Designing a nanobody against ribosomal protein L7ae

Covering nonpolar side chains without stranding the charges beside them is the chemical problem at this site on the 50S ribosomal protein L7ae from Tumebacillus. Its helices, strands and loops mix hydrophobic, acidic and basic residues, and the binder that has to match them is a nanobody. Every structure and outcome here reflects how a computer model sees the interface, and none is a laboratory measurement.

Target sequence: MNDGRIYNLLGLAMRAGALTAGNDACMSSVRSGKAALAVIASDTGGNAKKKYADKCKHYGVPLVELGTKDSLGHAVGKAQNAILVLTDRGFAHRILQLTGENIGGEAH

Starting nanobody: EVQLQASGGGLVQAGGSLRLSCAASGSIDSIFYMAWYRQSPGKERELVAKSVFRFVDYADSVKGRFTISNDAAKNTVDLQMNSLKPEDTAVYYCNALESSGLYLNSKSRDVWGQGTQVTVSS

This is the structural model for those sequences.
């Protein structure tokens, strides 16, 4: 089960100052080139998902749909959080690795 | 829809080299990453090399000997295999994760090319 390791890495990234949370800050990171990876909760509204998908594609930032607003919020010390951005390449790389290992979670 | 065509396999002496190539066609803007896997008889398919965005990962057993490279103009992912060992003998599979460009979600799915046999003789 890779999910617990991913959430631990998100918490570590937050404490290391390598993670940005919140809509305005995340969008600014994507537009400025600081974002190495964006993570969006699966229960985020469709309009918001499309907005981030379009922006991430435009600025060359990989976007991963993972968890829920509750689980992402909890991992970074908040009640809820729809969007996160990793600004450190090391954390981003490790999270992408773990996401790839958990490919079996894709739709059937 | 994405289709993958693998080529470049063959028979080679230990210590030799081969270059595998994987060409993607169809809805190529829908590719999140491309990778090479391999499978020996009686063993599970294992990751050899993966290329996503600017990150590259290798299996420990091939680090320093194999190099994955992308050619965005040709939509190909090549695997240069140097210093081949008999243990590298396997069917090699090209893989892509089909998604909405750089967006991995629950609608993403794996696409597999046909396998190409690599045989390394002593």
């Amino acid at each position: 089960m890779n999910d617990g390791r991913i959430y631990n890495l998100l918490g570590l990234a937050m404490r290391a100052g390598a993670l940005t949370a919140g809509n305005d800050a995340c969008m600014s990171s994507v537009r400025s080139g600081k974002a190495a990876l964006a993570v969006i909760a699966s229960d985020t509204g469709g309009n918001a998902k499309k907005k981030y998908a379009d922006k991430c594609k435009h600025y060359g930032v990989p976007l991963v749909e993972l968890g829920t607003k509750d689980s992402l919020g909890h991992a970074v010390g908040k009640a809820q959080n729809a969007i996160l951005v990793l600004t450190d390449r090391g954390f981003a790389h490790r999270i992408l690795q773990l996401t790839g290992e958990n490919i079996g979670g894709e739709a059937h | 829809e994405v289709q993958l065509q693998a080529s470049g396999g063959g028979l080679v002496q230990a210590g030799g080299s081969l270059r595998l190539s994987c060409a993607a066609s169809g809805s190529i803007d829908s590719i999140f990453y491309m990778a090479w896997y391999r499978q020996s008889p009686g063993k599970e398919r294992e990751l050899v090399a993966k290329s996503v965005f600017r990150f590259v990962d290798y299996a420990d057993s091939v680090k320093g000997r194999f190099t994955i490279s992308n050619d965005a103009a040709k939509n190909t992912v090549d695997l240069q295999m140097n210093s081949l060992k008999p243990e590298d003998t396997a069917v090699y599979y090209c893989n892509a994760l089909e998604s909405s460009g750089l967006y991995l979600n629950s609608k993403s799915r794996d696409v597999w090319g046909q396998g190409t046999q690599v045989t390394v003789s002593s």

Numbering runs sequentially along each chain, without an antibody scheme. CDR1, CDR2 and CDR3 are the nanobody's variable loops. Each round alters the current lead, the best design so far, and is judged against it.

Problem: Round 1 changes F to G at position 55 in CDR2 and Y to F at position 103 in CDR3. How does the nanobody fare?

Solution: Computed binding goes down, and the starting design remains the current lead. One substitution removes an aromatic ring and the other a hydroxyl group. Neither design is placed reliably on the target, so contacts cannot show which loss matters.

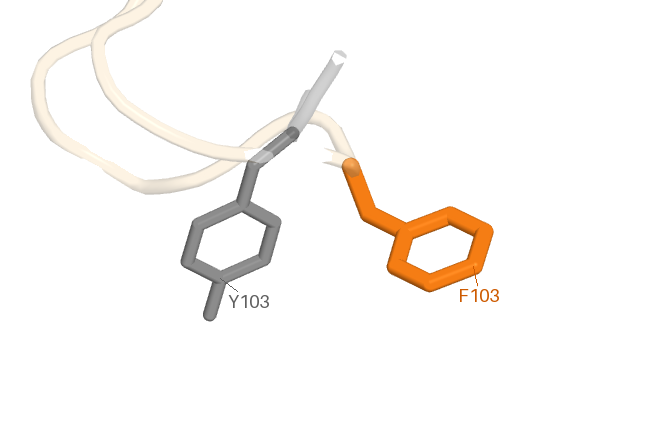
Y to F at position 103, with the old binder laid onto the new pose, the old side chain gray and the new orange; target residues, otherwise blue, are too distant to draw. Each close-up shows one of several predicted models, with close polar atoms joined by dashes; a bond that most other predictions lack is treated as absent in the text.

Problem: Round 2 changes Y to E at position 103. What does an acid do in place of this ring?

Solution: It sends computed binding down. The loss of aromatic surface or the added negative charge could be responsible, but there is no dependable structure to check.

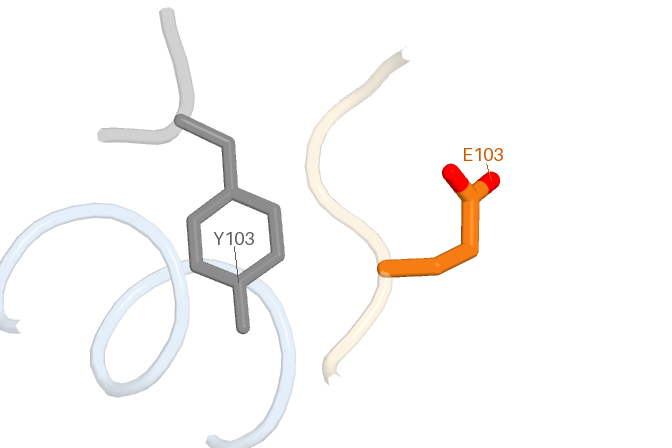
Y to E at position 103 in overlay, with no target residue near enough to draw.

Problem: Round 3 changes L to S at position 102 and L to V at position 104, both in CDR3. What follows?

Solution: Computed binding goes down. Both substitutions trim hydrophobic surface that the loop might bury, although the docking stays uncertain and their effects cannot be separated.

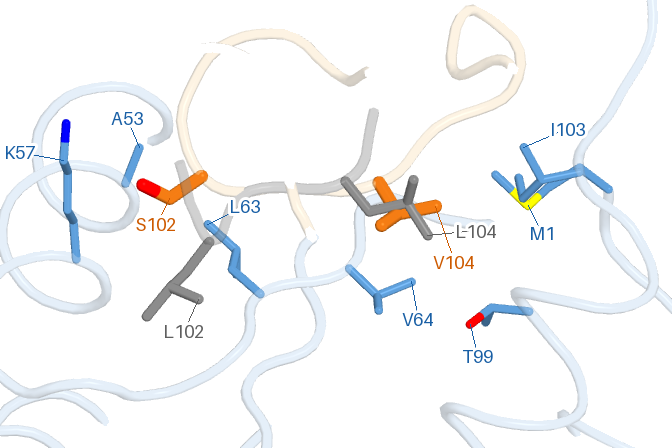
L to S at position 102 and L to V at position 104, with target residues including K57, L63, V64 and I103.

Problem: Round 4 changes L to Y at position 97, at the start of CDR3. What is the effect?

Solution: Computed binding goes down with the tyrosine. It is bulkier and more polar than leucine and may fit less easily, but no trustworthy pose confirms this.

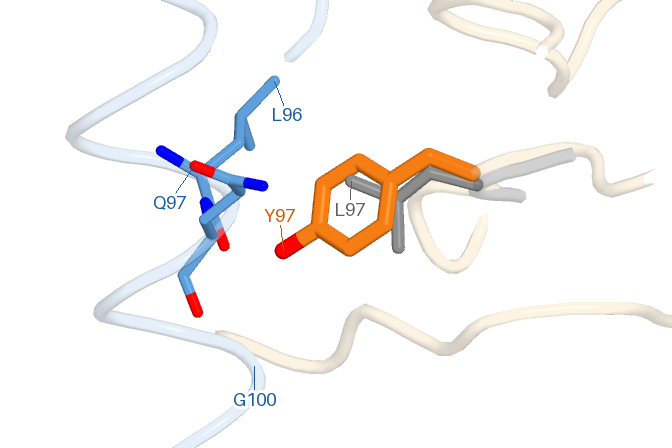
L to Y at position 97 in overlay, with target L96, Q97 and G100.

Problem: Round 5 changes L to D at position 102. How does CDR3 take a charge here?

Solution: Computed binding goes down. Both serine and aspartate at this position have now accompanied a decline, hinting at a preference for a nonpolar side chain, though the complex remains ill defined.

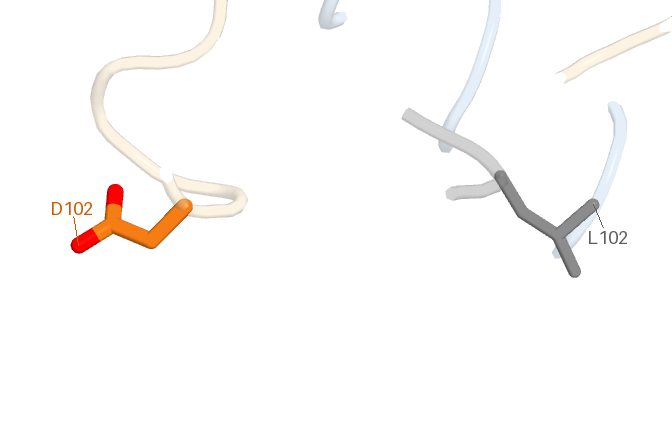
L to D at position 102 in overlay, with no target residue in range.

Problem: Round 6 changes N to Y at position 105 in CDR3. What comes of the larger side chain?

Solution: Exchanging the small amide for a ring takes computed binding down. With neither design settled on the target, the cause is unclear.

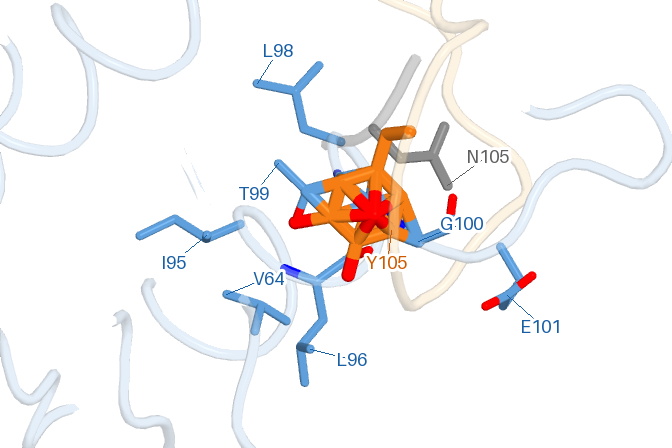
N to Y at position 105 in overlay, with target residues including V64, L96 and T99.

Problem: Round 7 changes S to D at position 108 in CDR3. Which way does the prediction move?

Solution: Computed binding goes down. A carboxylate costs more to take out of water than a hydroxyl does, which is a possible reason, but there are no reliable contacts to support it.

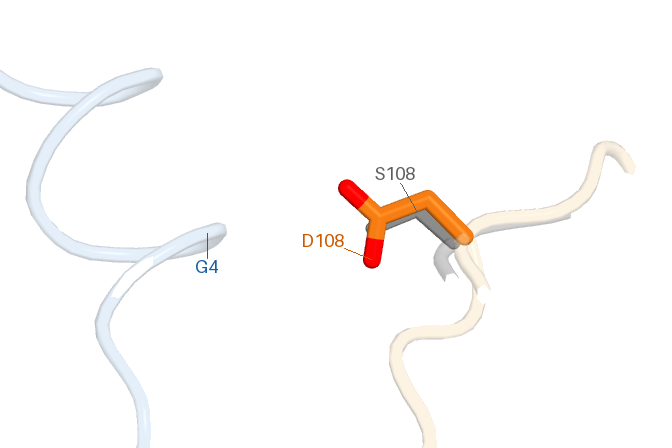
S to D at position 108 in overlay, with target G4.

Problem: Round 8 changes K to R at position 50 in CDR2 and L to F at position 104 in CDR3. What happens?

Solution: Computed binding goes down. Each substitution keeps its chemical class while adding bulk, so shape may matter, but the pose is uncertain and neither can be singled out.

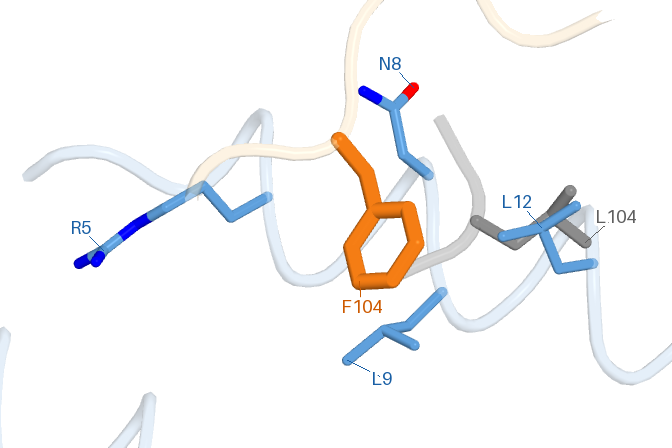
L to F at position 104 in overlay, with target R5, N8, L9 and L12.

Problem: Round 9 changes F to T at position 55 and D to N at position 57. How does this CDR2 compare?

Solution: Computed binding goes down as the loop gives up a ring and a negative charge. Both variants lacking binder F55 have fared worse, but each carries a second substitution and neither docks convincingly.

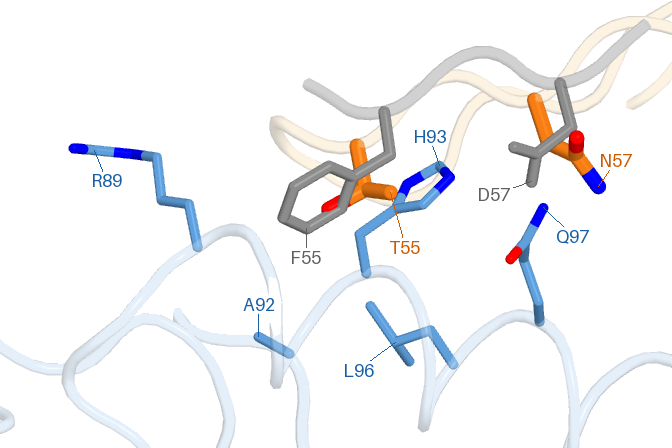
F to T at position 55 and D to N at position 57, with target R89, A92, H93, L96 and Q97.

Problem: Round 10 changes Y to D at position 103. What does the shorter acid do?

Solution: As with glutamate, computed binding goes down, and the starting design is still the current lead. Even without a firm pose, the two results suggest that an acid is a poor replacement for this tyrosine.

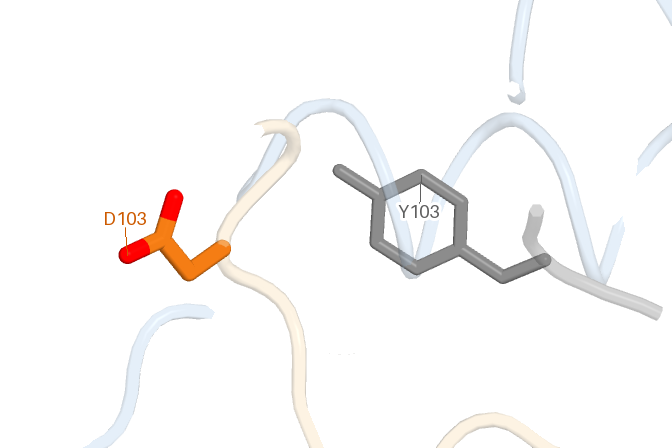
Y to D at position 103 in overlay, with no target residue close enough to show.

Problem: Round 11 changes D to N at position 110, late in CDR3. What does swapping an acid for its amide do?

Solution: Computed binding goes up, and this variant becomes the current lead. The previously unsettled nanobody now has a credible pose, in which its N110 forms a hydrogen bond to the backbone of target I103. Asparagine keeps roughly the shape of aspartate but is neutral and can donate a hydrogen bond, which probably suits a place against the backbone.

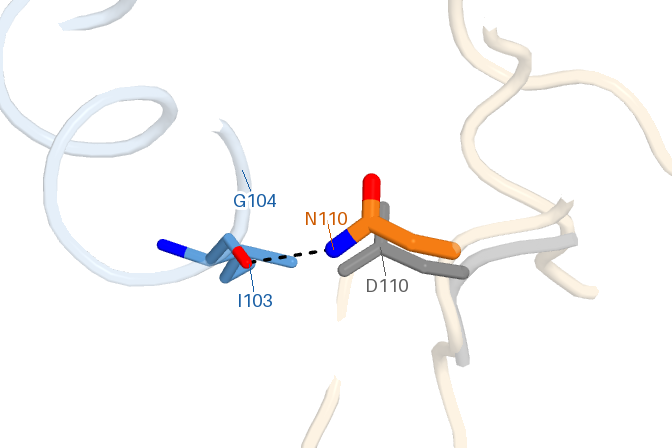
D to N at position 110, with target I103 and G104.

Problem: Round 12 changes R to E at position 54 in CDR2 and L to I at position 97 in CDR3. What is the result?

Solution: Computed binding goes up, and both substitutions are carried forward. Binder R54 sits near target R89, positive against positive, whereas E54 forms a salt bridge with it. Binder L97 rests on target I103, while I97, branched closer to its backbone, also meets target G100 and G104.

Elsewhere, binder Y33 settles against target G100, binder F53 meets target L96, and binder K50 forms a salt bridge with target E101, while binder F55 leaves target R89. Relieved repulsion and closer packing are both plausible causes, and this round cannot divide the credit.

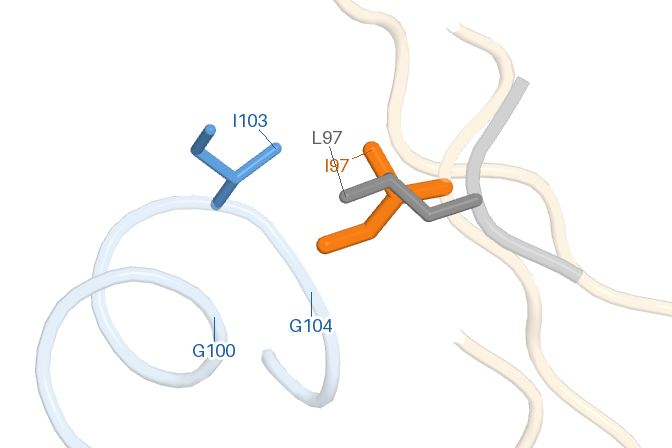
L to I at position 97, with target G100, I103 and G104.

Problem: Round 13 changes Y to E at position 33 in CDR1. How does the design respond?

Solution: Computed binding goes up, so E33 joins the current lead. The tyrosine lies against target G100, but the glutamate has no lasting target contact. Binder F53 shifts from target L96 to target G60 and V61, and binder F55 regains target R89. Binder K50 loses its salt bridge to target E101, and binder I97 loses touch with target G100. Removing the ring may let CDR2 seat itself better, which would make the benefit indirect.

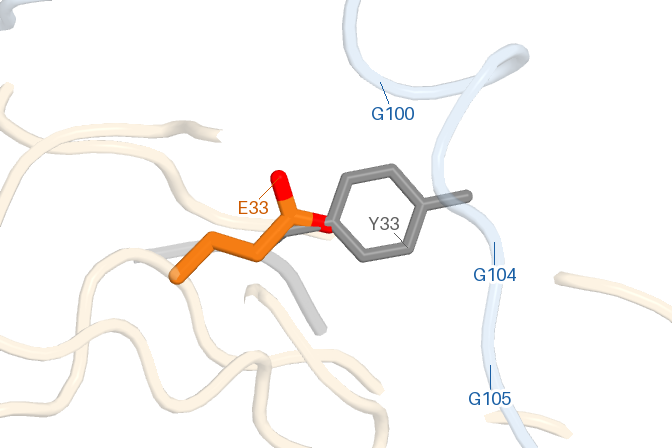
Y to E at position 33, with target G100, G104 and G105.

Problem: Round 14 changes S to P at position 100 in CDR3. What does proline do to the prediction?

Solution: Computed binding goes up, and the proline is kept. Neither residue touches the target consistently, so contacts do not explain the gain. Proline restricts the backbone and might hold the loop in a useful shape.

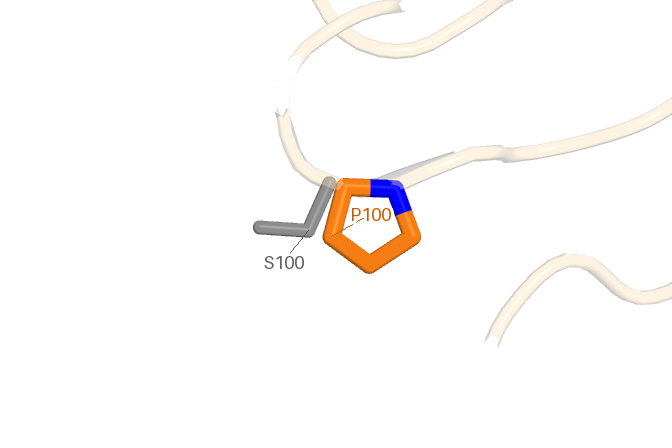
S to P at position 100, with no target residue near enough to draw.

Problem: Round 15 changes V to T at position 56 in CDR2. What does a hydroxyl do in place of a methyl group?

Solution: Computed binding stays about level, and the current lead keeps its valine. Both similarly shaped side chains only graze target H93, which probably explains why polarity makes little difference.

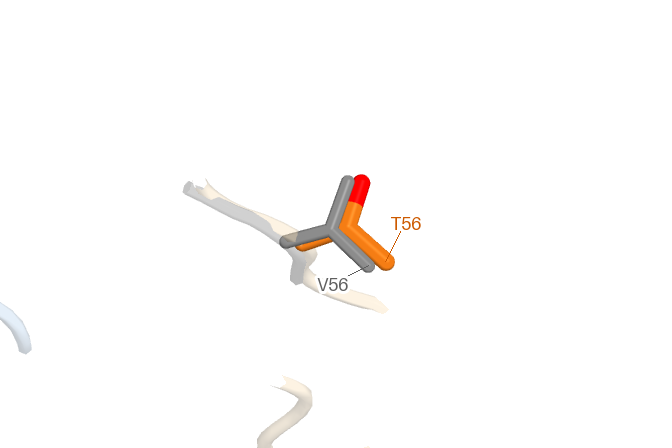
V to T at position 56, with no target residue within drawing range.

Problem: Round 16 changes Y to R at position 103. How does a positive charge fare here?

Solution: Computed binding is essentially unchanged, so the tyrosine stays. Binder Y103 lies against target A53, L63 and E65. Arginine keeps the first two contacts, reaches target K49 and forms a salt bridge with target E65. Binder D29 also gains a salt bridge to target K57, and binder N105 a hydrogen bond to target E65.

These additions may only offset the lost ring and the cost of confining a flexible, charged chain. The nearby target E65 could also explain why acids at binder position 103 fared poorly, though they were tried on the starting design.

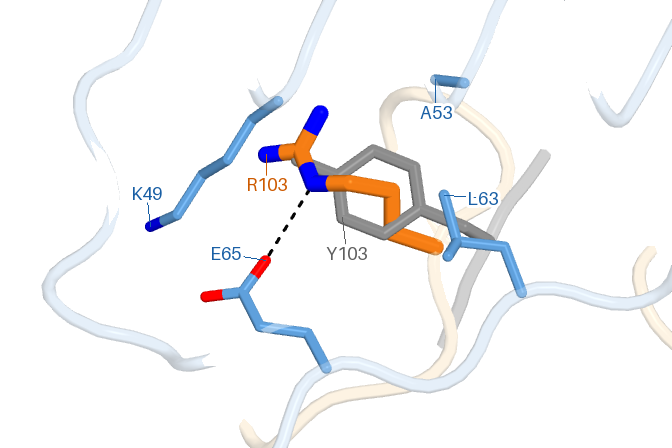
Y to R at position 103, with target K49, A53, L63 and E65.

Problem: Round 17 changes L to A at position 104 in CDR3. What comes of the smaller side chain?

Solution: Computed binding goes down sharply, and the substitution is dropped. Binder L104 nestles against target V64, T99 and I103, while its backbone forms hydrogen bonds with the backbone of target L63 and E65. With alanine, the nanobody can no longer be placed reliably. Alanine could make the same backbone bonds, so the leucine side chain probably anchors that pairing.

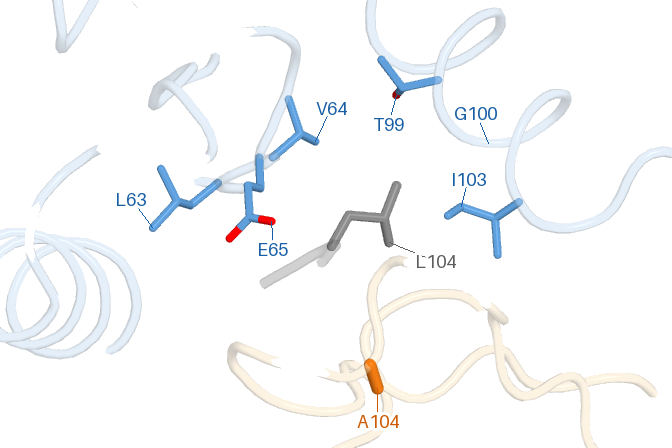
L to A at position 104, laid onto the earlier pose, with target L63, V64, E65, T99, G100 and I103.

The best design is the one from round 14, with a confidently predicted interface and computed binding far above the start. It carries Y to E at position 33, R to E at position 54, L to I at position 97, S to P at position 100 and D to N at position 110.

Final nanobody: EVQLQASGGGLVQAGGSLRLSCAASGSIDSIFEMAWYRQSPGKERELVAKSVFEFVDYADSVKGRFTISNDAAKNTVDLQMNSLKPEDTAVYYCNAIESPGLYLNSKSRNVWGQGTQVTVSS

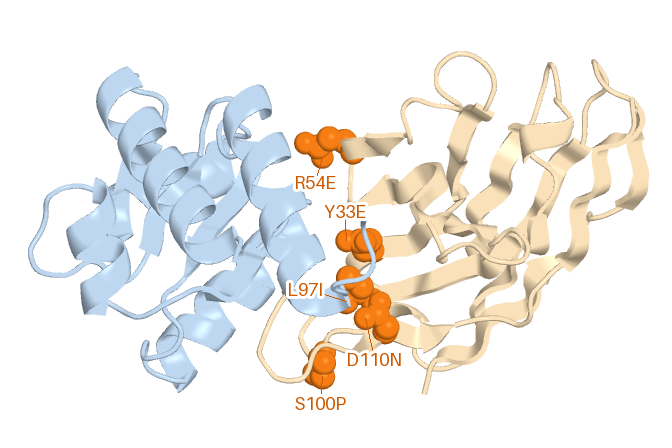
The final complex, with the target pale blue, the binder pale orange and the side chains that differ from the start as orange spheres.

The predictions favor a CDR3 that pairs with the target strand from L63 to E65, anchored by leucine at binder position 104. Beside it, binder L102 lies along target K57, and position 103 accepts tyrosine or arginine. A neutral amide at binder position 110 suits the backbone of target I103, a residue that binder I97 and S108 also contact.

In CDR2, the favored design places an acid at position 54 against target R89, an aromatic ring at 55 against target R89, H93 and L96, and an aspartate at 57 that hydrogen bonds to target H93 and Q97. Binder F32, V52 and F53 add nonpolar cover around target P62 and L96, and framework Y37 and W112 meet target E106, although none of these five is varied. Away from direct contact, glutamate at binder position 33 and proline at 100 are favored.

The predictions argue against acids at binder positions 102, 103 and 108, tyrosine at 97 or 105, probably a positive charge facing target R89, and above all cutting binder L104 back to alanine.